Side-chain swaps in a minibinder directed at a Streptomyces RES domain protein

The surface that the binder covers on its target, a RES domain protein from Streptomyces, consists mostly of loops, with a short stretch of helix and a few strand residues alongside. The binder is a helical miniprotein of 78 residues. All structures and all changes in binding described here come from computation, and none has been measured.

Target sequence: MCKRIDPFPYDLKPHQEILPIGTKLWRMHSSKRPAHAFRPFTPEGGGRFDGSVEDPYACLYVAKDRSTALAETLLRTLDYDPRTSSRLIQRAAITGKSLSAMRTRCELLVVPLISAEQLADVCQDARLLEGEGAAYYCEQTRPWSSNIRLQAPDITGLLWQSKRNQPRHALVLFEDRCRAYDHQPLELVEDAESIPDLGSEAGIEMVNRLLQPLRAAVAPAETSPPWADSV

Starting binder sequence: SAREIFERRKRKIVEYLRRVRKRLNPFELKLLAVQFLKRLLDEFLSSPNITEEDRELFESYKEKGTFNELVREIMKEV

The two are predicted to dock like this:
């Protein structure tokens, strides 16, 4: 359980920038739910910038490109295998999943946490983004998200470099800050590069192509041994 | 001999990977090599007629360093 948010001792001046209308964003998600559905707060766990008991906002994580959307989900805990010098993605991880395009319906005011100056504007440095795991998120990134939100009440989200696909960008949107947009700042779009069924053969082929630069591939299907016809 | 059959089947793995190498990236090829090599070793080790000498040999091939060398040998020819 994340700790309570105490009074914050620093005056923050979060850098704010506009994410333009029509910006394309990507998400890997369960095929049973729309790509733009906000995930409600849960006290047990969640992402890097999820809310807390004292600030229990719903949020939505998206990426600026397909590879980052996949990497943020699929490469979270994978170790390199010395037999292949690569990371193995289990087929179960992509079963029932989609990779979908969305587009902003409006301008979104976000706080970038990318450059040293932007991090300094929130009294931080690169160490904020280096930590991983639920304990770190609970103690560091989530309280800082809440304090940035408190001192910048008009922002709708945070933008940072994906730790799994640097220097590409990931974004979190806060549902409660999207009231001016009817709580839905994103629209679903049809896009030829979307993958409705990541577990299909075509989906697996595309995951393998997109994640090859990161040395990751989906486990091959069981295939008849090439020696099966040998006598 | 079991060793001769093993080497013949290992060559079949190389031939297969050569056929698909233009459609697959290097990590996909390595994953297939690992999958096929593990299956090949398991087939020999599960044979009811395997000799103790052959069992010892194929168990040694499953050891991490030796297994990785076999994978590298396969990939070198692909």
């Amino acid at each position: 359980m994340c700790k309570r948010i105490d009074p914050f001792p620093y005056d923050l001046k979060p850098h704010q920038e506009i994410l333009p209308i029509g910006t394309k964003l990507w998400r890997m998600h369960s095929s049973k739910r729309p790509a733009h559905a906000f995930r409600p707060f849960t006290p047990e766990g969640g992402g890097r910038f999820d809310g807390s008991v004292e600030d229990p906002y719903a949020c939505l994580y998206v990426a600026k490109d397909r590879s980052t959307a996949l990497a943020e989900t699929l490469l979270r805990t994978l170790d390199y295998d010395p037999r292949t010098s690569s990371r193995l993605i289990q087929r179960a991880a992509i079963t029932g999943k989609s990779l979908s395009a969305m587009r902003t319906r409006c301008e979104l005011l976000v706080v970038p946490l990318i450059s040293a100056e932007q991090l300094a504007d929130v009294c931080q440095d690169a160490r904020l983004l280096e930590g991983e795991g639920a304990a770190y998120y609970c103690e560091q990134t989530r309280p800082w998200s809440s304090n940035i939100r408190l001192q910048a009440p008009d922002i709708t989200g945070l933008l940072w470099q994906s730790k799994r696909n640097q220097p590409r960008h990931a974004l979190v949107l806060f549902e409660d800050r999207c009231r001016a947009y009817d709580h839905q700042p994103l629209e679903l779009v049809e896009d030829a590069e979307s993958i409705p069924d990541l577990g299909s053969e075509a989906g697996i082929e595309m995951v393998n192509r997109l994640l090859q630069p990161l040395r990751a591939a989906v486990a091959p299907a069981e295939t008849s041994p090439p020696w099966a016809d040998s006598v | 001999s079991a060793r001769e059959i093993f080497e013949r089947r290992k060559r079949k793995i190389v031939e297969y990977l050569r056929r698909v190498r233009k459609r697959l990236n290097p990590f996909e090829l390595k994953l297939l090599a690992v999958q096929f090599l593990k299956r090949l070793l398991d087939e020999f080790l599960s044979s009811p007629n395997i000799t103790e000498e052959d069992r010892e040999l194929f168990e040694s091939y499953k050891e991490k360093g030796t297994f990785n060398e076999l994978v590298r040998e396969i990939m070198k020819e692909v």

Three parts of the target make up most of the site. The loop from P82 to S86 faces binder helices 2 and 4. The helical residues N208 and Q212, with nearby R215, meet the beginning of binder helix 2. A proline-rich tail, from P220 to W227, runs along helix 2 and reaches helix 1. Each step applies one or two swaps to the template, meaning the best design so far, and is judged against it. Swapped residues always belong to the binder.

1. Under N25->S + V71->Y, predicted affinity for the target goes down sharply. In the template, binder N25 lies in the loop before helix 2, hydrogen bonding to the backbone of target N208 and resting against Q212, while V71 in helix 4 only grazes target R83. The variant cannot be placed on the target with confidence, so its contacts are unknown. Serine may be too short to keep the bond, or tyrosine too large for its place, but the two effects cannot be separated. The starting design remains the template.

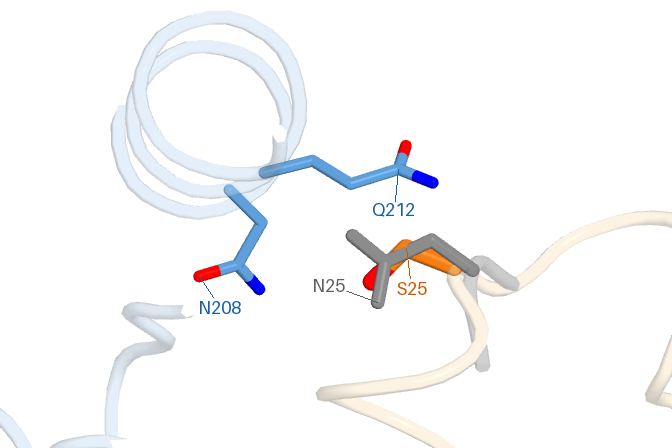
N25->S near target N208 and Q212, with the variant laid onto the earlier design's pose, the old side chain in gray, the new one in orange and target residues in blue. Here and below, any dashes link polar atoms that lie close in one sampled model; the discussion ignores those that don't recur across predictions.

2. The F27->Y + Q35->R variant is predicted to bind more tightly than the template. Both positions lie in helix 2. Y27 keeps the contacts of phenylalanine with target S86, Q212 and R215 and adds a hydrogen bond to R215. Where Q35 bonds to the backbone of target P220, R35 bonds to the backbones of P220 and A221 and also lies against the proline. Binder R39 gains a salt bridge with target E222 as well. Arginine is well suited to the exposed carbonyls of a loop, although neither swap can be credited alone. Both are carried forward.

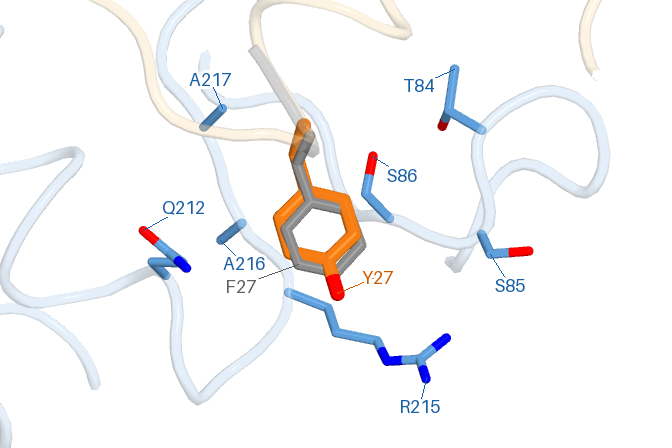
F27->Y, with target residues including S86, Q212 and R215.

3. In the prediction, K64->L pushes binding upward. The lysine, in helix 4, has no lasting contact with the target, whereas leucine settles against target P82 and R83. Nearby, the backbone of binder K62 gains a hydrogen bond to R83, and binder N68 gains one to the backbone of P82. A nonpolar side chain probably suits the proline ring and the aliphatic part of the arginine, enough to outweigh the renewed proximity of binder K38 to the likewise positive R83. L64 joins the template.

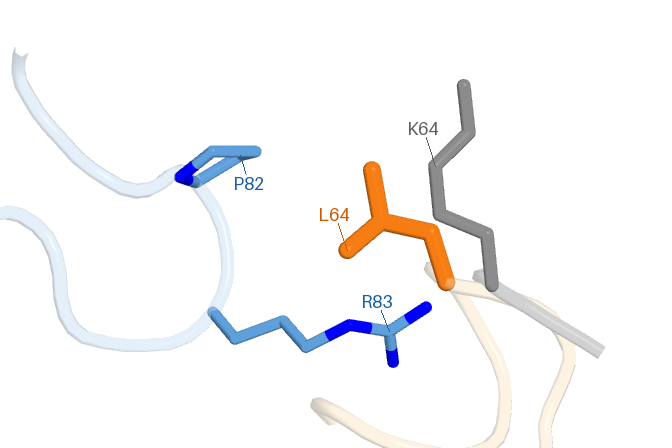
K64->L beside target P82 and R83.

4. There is reason to expect that Y27->L makes binding neither stronger nor weaker. Leucine gives up the hydrogen bond to target R215 and the contact with Q212, but still lies against S86 and R215 and now reaches A216 and A217. The new packing may compensate for what is lost, which suggests that neither the ring nor its hydroxyl is indispensable. The template keeps Y27.

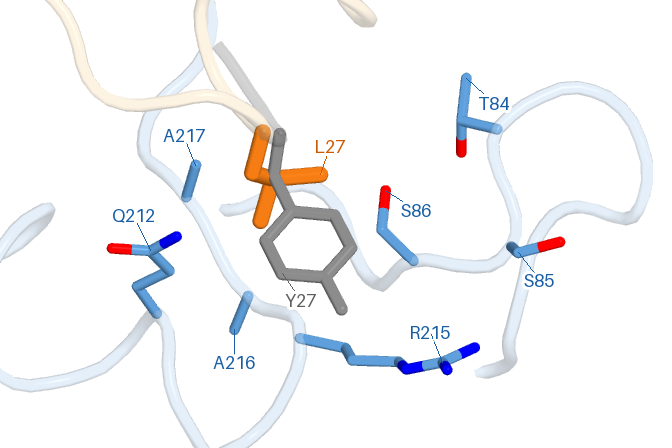
Y27->L among target S86, Q212, R215, A216 and A217.

5. F36->Y + L64->F appears strongly detrimental to predicted binding. In helix 2, Y36 retains the contacts of phenylalanine with target P225, P226 and W227 and adds a hydrogen bond to T223. F64 touches target P82 but, unlike leucine, not R83. Binder R35 also loses its packing against target P220 and its bond to A221, and the backbone of binder K62 releases R83. Either larger side chain might disturb the fit of its neighbours, and the added bond does not rescue the pair, which is dropped.

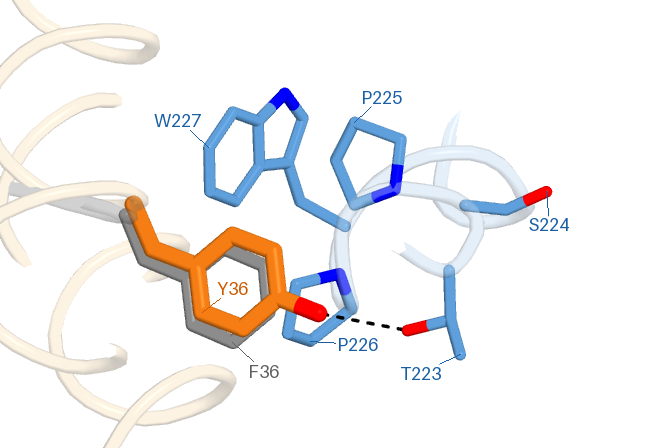
F36->Y alongside the target stretch from T223 to W227.

6. Under Y27->R, computed affinity falls steeply. Tyrosine sits against target S86, Q212 and R215, but no reliable arrangement of the complex emerges with arginine. A plausible cause is the positive charge introduced beside R215, at a position where phenylalanine, tyrosine and leucine, all uncharged, can be accommodated. The template is unchanged.

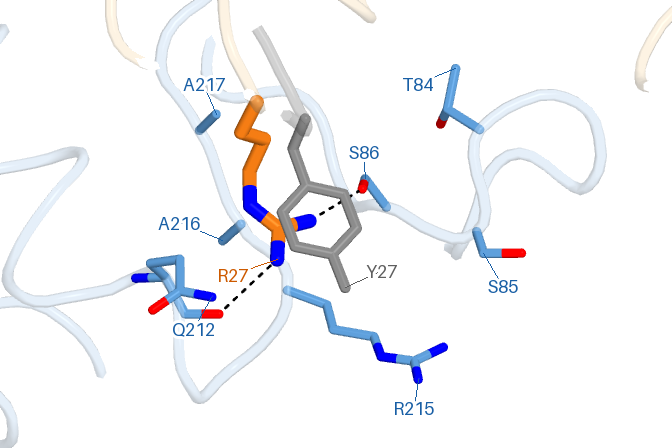
Y27->R, shown with target S86, Q212, R215 and their neighbours.

7. The K30->R variant should, by computation, bind more tightly than the template. Lysine at this helix 2 position leans on target T84. Arginine preserves that contact and adds a hydrogen bond to the backbone of target R83. Since no other contact changes, the likely explanation is that the longer side chain and its guanidinium group reach a carbonyl that lysine does not engage. R30 is carried forward.

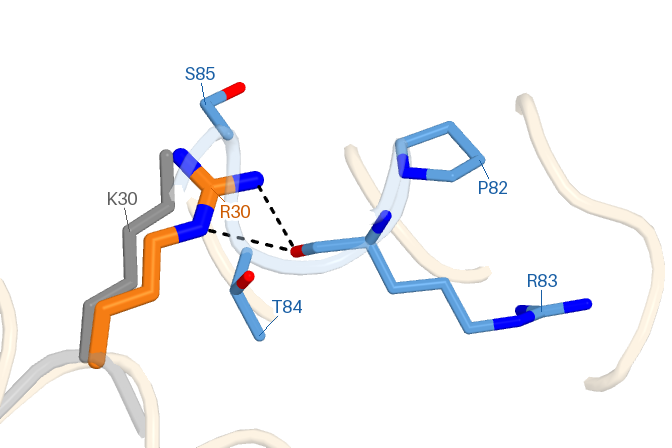
K30->R next to the target loop from P82 to S85.

8. Basically, I13->E pushes predicted binding far downward. I13, in helix 1, is one of the binder side chains enclosing target W227. Glutamate abandons that contact and only brushes target P225. Contacts around target P220 shift too: binder L24 and E28 move against it, while L31 loses contact and R35 loses its bond to that residue's backbone. A carboxylate is costly to bury beside an indole ring, and it probably unsettles the seating of the tail. I13 stays.

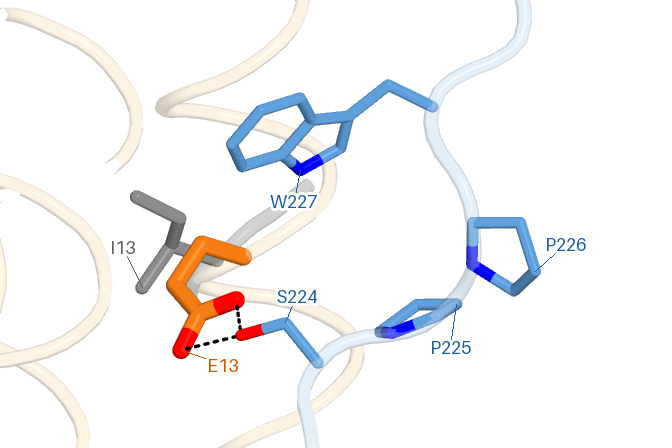
I13->E with target S224, P225, P226 and W227.

9. There is reason to expect that L32->M makes binding weaker. Both leucine and methionine rest against target P220 from helix 2, so the contacts do not explain the difference. The more flexible methionine may cost more to hold in place, but this is conjecture. The template retains L32.

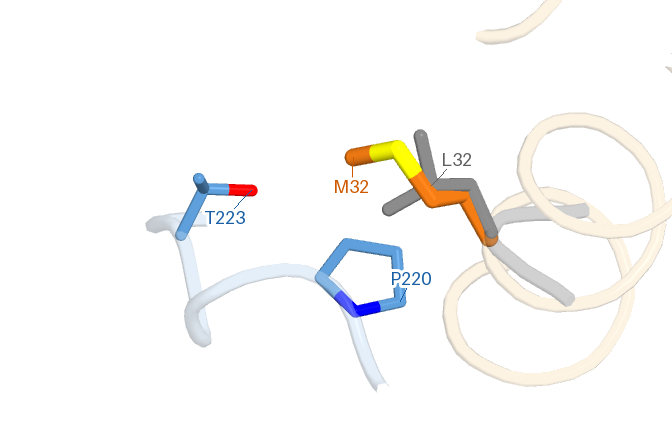
L32->M near target P220 and T223.

10. R30->T appears highly detrimental to modelled binding. Threonine still touches target T84 but does not make the hydrogen bond to the backbone of R83. The backbone of binder K62 also loses its bond to R83, and binder R39 loses both its salt bridge with target E222 and its bond to the backbone of T223. The order of arginine, then lysine, then threonine suggests that this position rewards reach, and threonine is also a poor helix former. R30 stays in the template.

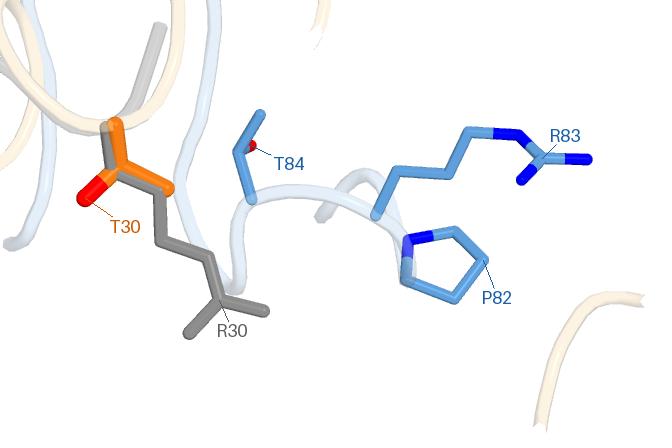
R30->T beside target P82, R83 and T84.

11. Under R11->Q, predicted affinity holds steady. Neither side chain makes a persistent contact with the target from this helix 1 position, although the adjacent binder residues K12 and I13 do. The position presumably points away from the site, where removing a charge matters little. The swap is not adopted.

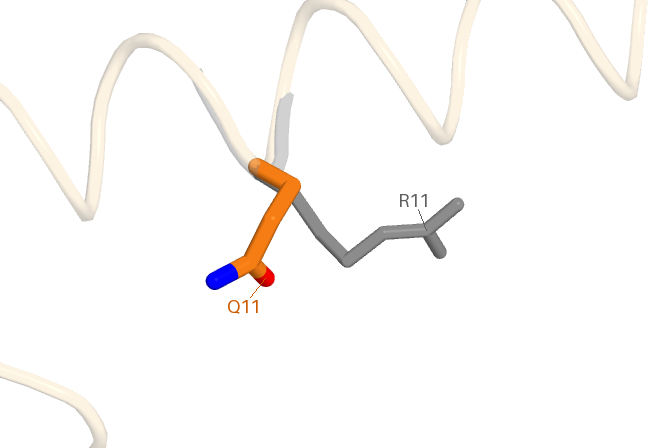
R11->Q, with no target residue close enough to be drawn.

12. The K12->L + L40->G variant is expected to bind less tightly than the template. L12 preserves the contacts of lysine with target P226 and W227. In helix 2, however, L40 lies against W227 and glycine scarcely reaches it, while binder R39 also loses contact with the ring. Glycine removes nonpolar surface and tends to destabilize helices, making it the more likely cause, though it is not tested alone. Neither swap is kept.

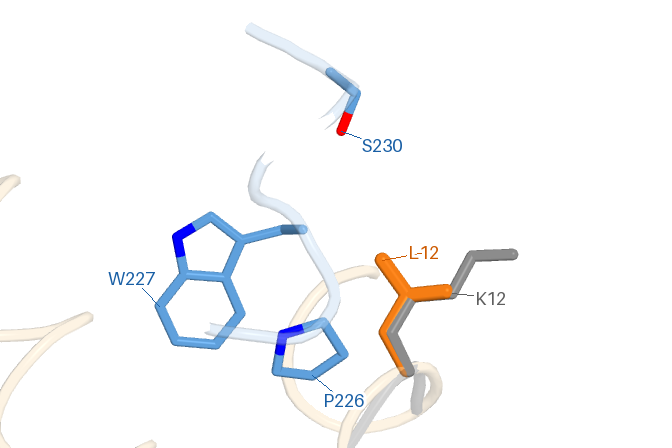
K12->L with target P226, W227 and S230.

13. In the model, N25->H + K62->D pushes binding steeply downward. Histidine lies against target N208, R209 and Q212 but lacks the hydrogen bond that asparagine makes to the N208 backbone. In helix 3, D62 keeps its backbone bond to target R83 and adds a salt bridge with it. Elsewhere, binder Y27 loses its bond to target R215, and binder R30 its contact with T84. The loss of asparagine may be responsible, in keeping with step 1, but both steps include a second swap. An attractive charge pair evidently does not guarantee a better design, and the template stands.

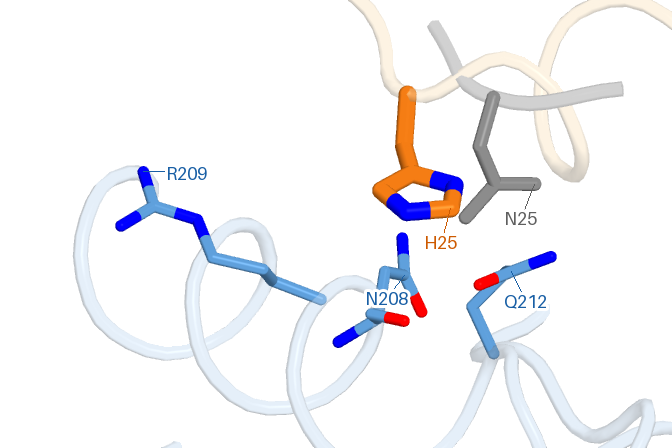
N25->H beside target N208, R209 and Q212.

14. There is reason to expect that Y16->L + K62->A makes binding much weaker. In helix 1, leucine contacts target P226 as tyrosine does. A62 loses the backbone hydrogen bond to target R83 and is left with only a marginal contact. Alanine has the same backbone groups as lysine, so this implies a local shift. Leucine may also be a poor substitute for an aromatic ring against proline, and the blame cannot be divided. Both swaps are discarded.

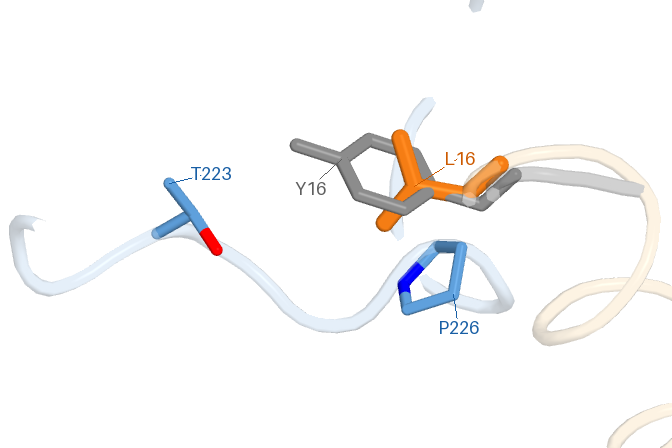
Y16->L near target T223 and P226.

15. N68->W appears very detrimental to computed binding. Asparagine in helix 4 bonds to the backbone of target P82, whereas tryptophan merely skims P82 and R83. Binder R30 moves its hydrogen bond from the backbone of target R83 to that of T84 and comes close to the positive target R215, while binder K62 loses its bond to R83. The bulky ring seems to displace the loop without providing useful packing in return. N68 is retained.

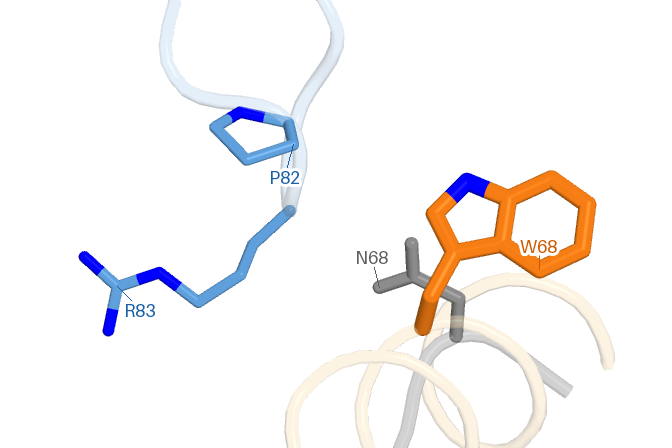
N68->W beside target P82 and R83.

16. Under P26->V, predicted affinity goes down. At the beginning of helix 2, proline and valine both make only glancing contact with target Q212, so the local contacts offer no explanation. Further along the helix, binder R39 loses its salt bridge with target E222. Proline may help to set the start of the helix and thus act indirectly. The template keeps P26.

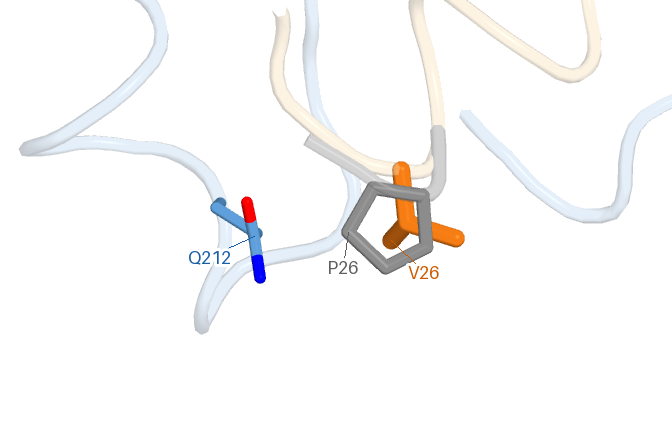
P26->V next to target Q212.

17. The L32->Y variant is predicted to bind about as well as the template. Tyrosine rests against target P220 just as leucine does, with no contact gained or lost. The position thus seems to have room for a ring, and the result with methionine in step 9 is unlikely to be a simple matter of size. L32 remains.

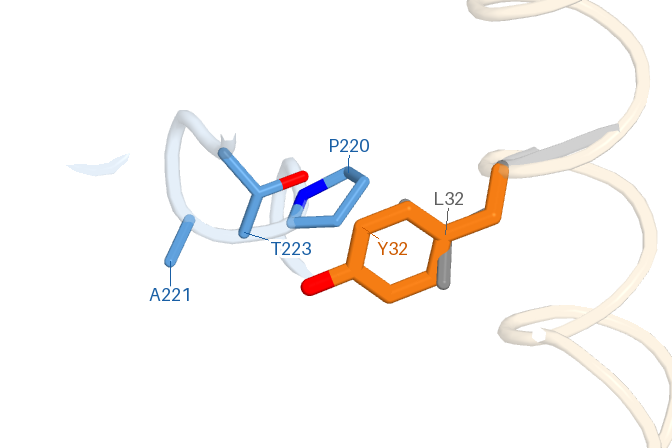
L32->Y with target P220, A221 and T223.

18. Basically, K62->R + F67->Q pushes modelled binding far downward. In helix 4, F67 lies against target R83, and glutamine replaces that packing with a hydrogen bond. R62 loses the backbone bond to R83 and hardly reaches it. The target arginine may be better served by an aromatic face than by a polar partner, although the swap at position 62 could equally contribute. Neither is carried forward.

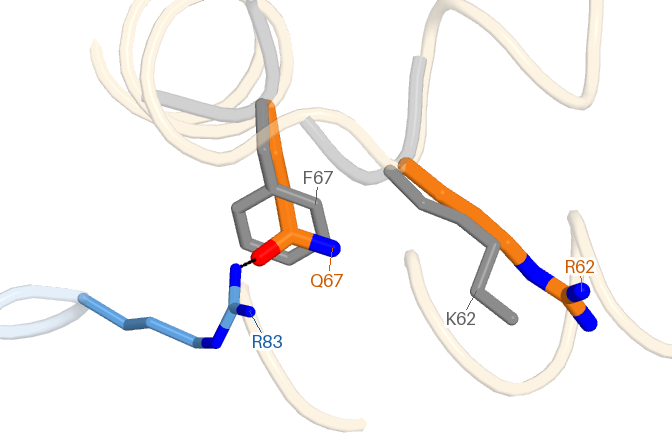
F67->Q and K62->R around target R83.

The best design overall is the template established in step 7, which carries F27->Y + K30->R + Q35->R + K64->L. It is predicted to bind far better than the starting design, and its interface is modelled with confidence.

Final binder sequence: SAREIFERRKRKIVEYLRRVRKRLNPYELRLLAVRFLKRLLDEFLSSPNITEEDRELFESYKELGTFNELVREIMKEV

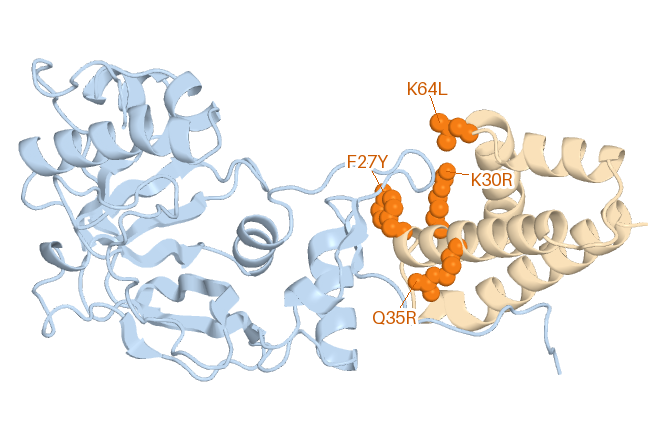
The whole final complex, with the target in pale blue, the binder in pale orange and the side chains that differ from the start as orange spheres.

Along the target's tail, the predictions favor a largely nonpolar cradle for P225, P226 and W227, formed by binder I13, Y16, F36 and L40 and bordered by R9, K12 and E43. Arginines at binder positions 35 and 39 bond to the tail's backbone, with R39 also pairing with target E222, and leucine or tyrosine serves at position 32 against target P220. At the loop around target R83, the favored binder has leucine at 64, phenylalanine at 67, a long hydrogen bond donor in R30, a compact one in N68, and an intact backbone bond from K62. Near target N208 and R215, it keeps N25 and P26 and places an uncharged, largely hydrophobic residue such as tyrosine or leucine at 27.

The predictions disfavor a negative charge at binder position 13, a positive charge at 27, valine at 26, a short side chain at 30, methionine at 32 and bulk at 68. Glycine at 40 and replacements for Y16, N25, F36, K62, L64 or F67 also warrant caution, although that evidence comes only from paired swaps. In general, a new polar contact is favored when the surrounding packing and backbone bonds survive alongside it.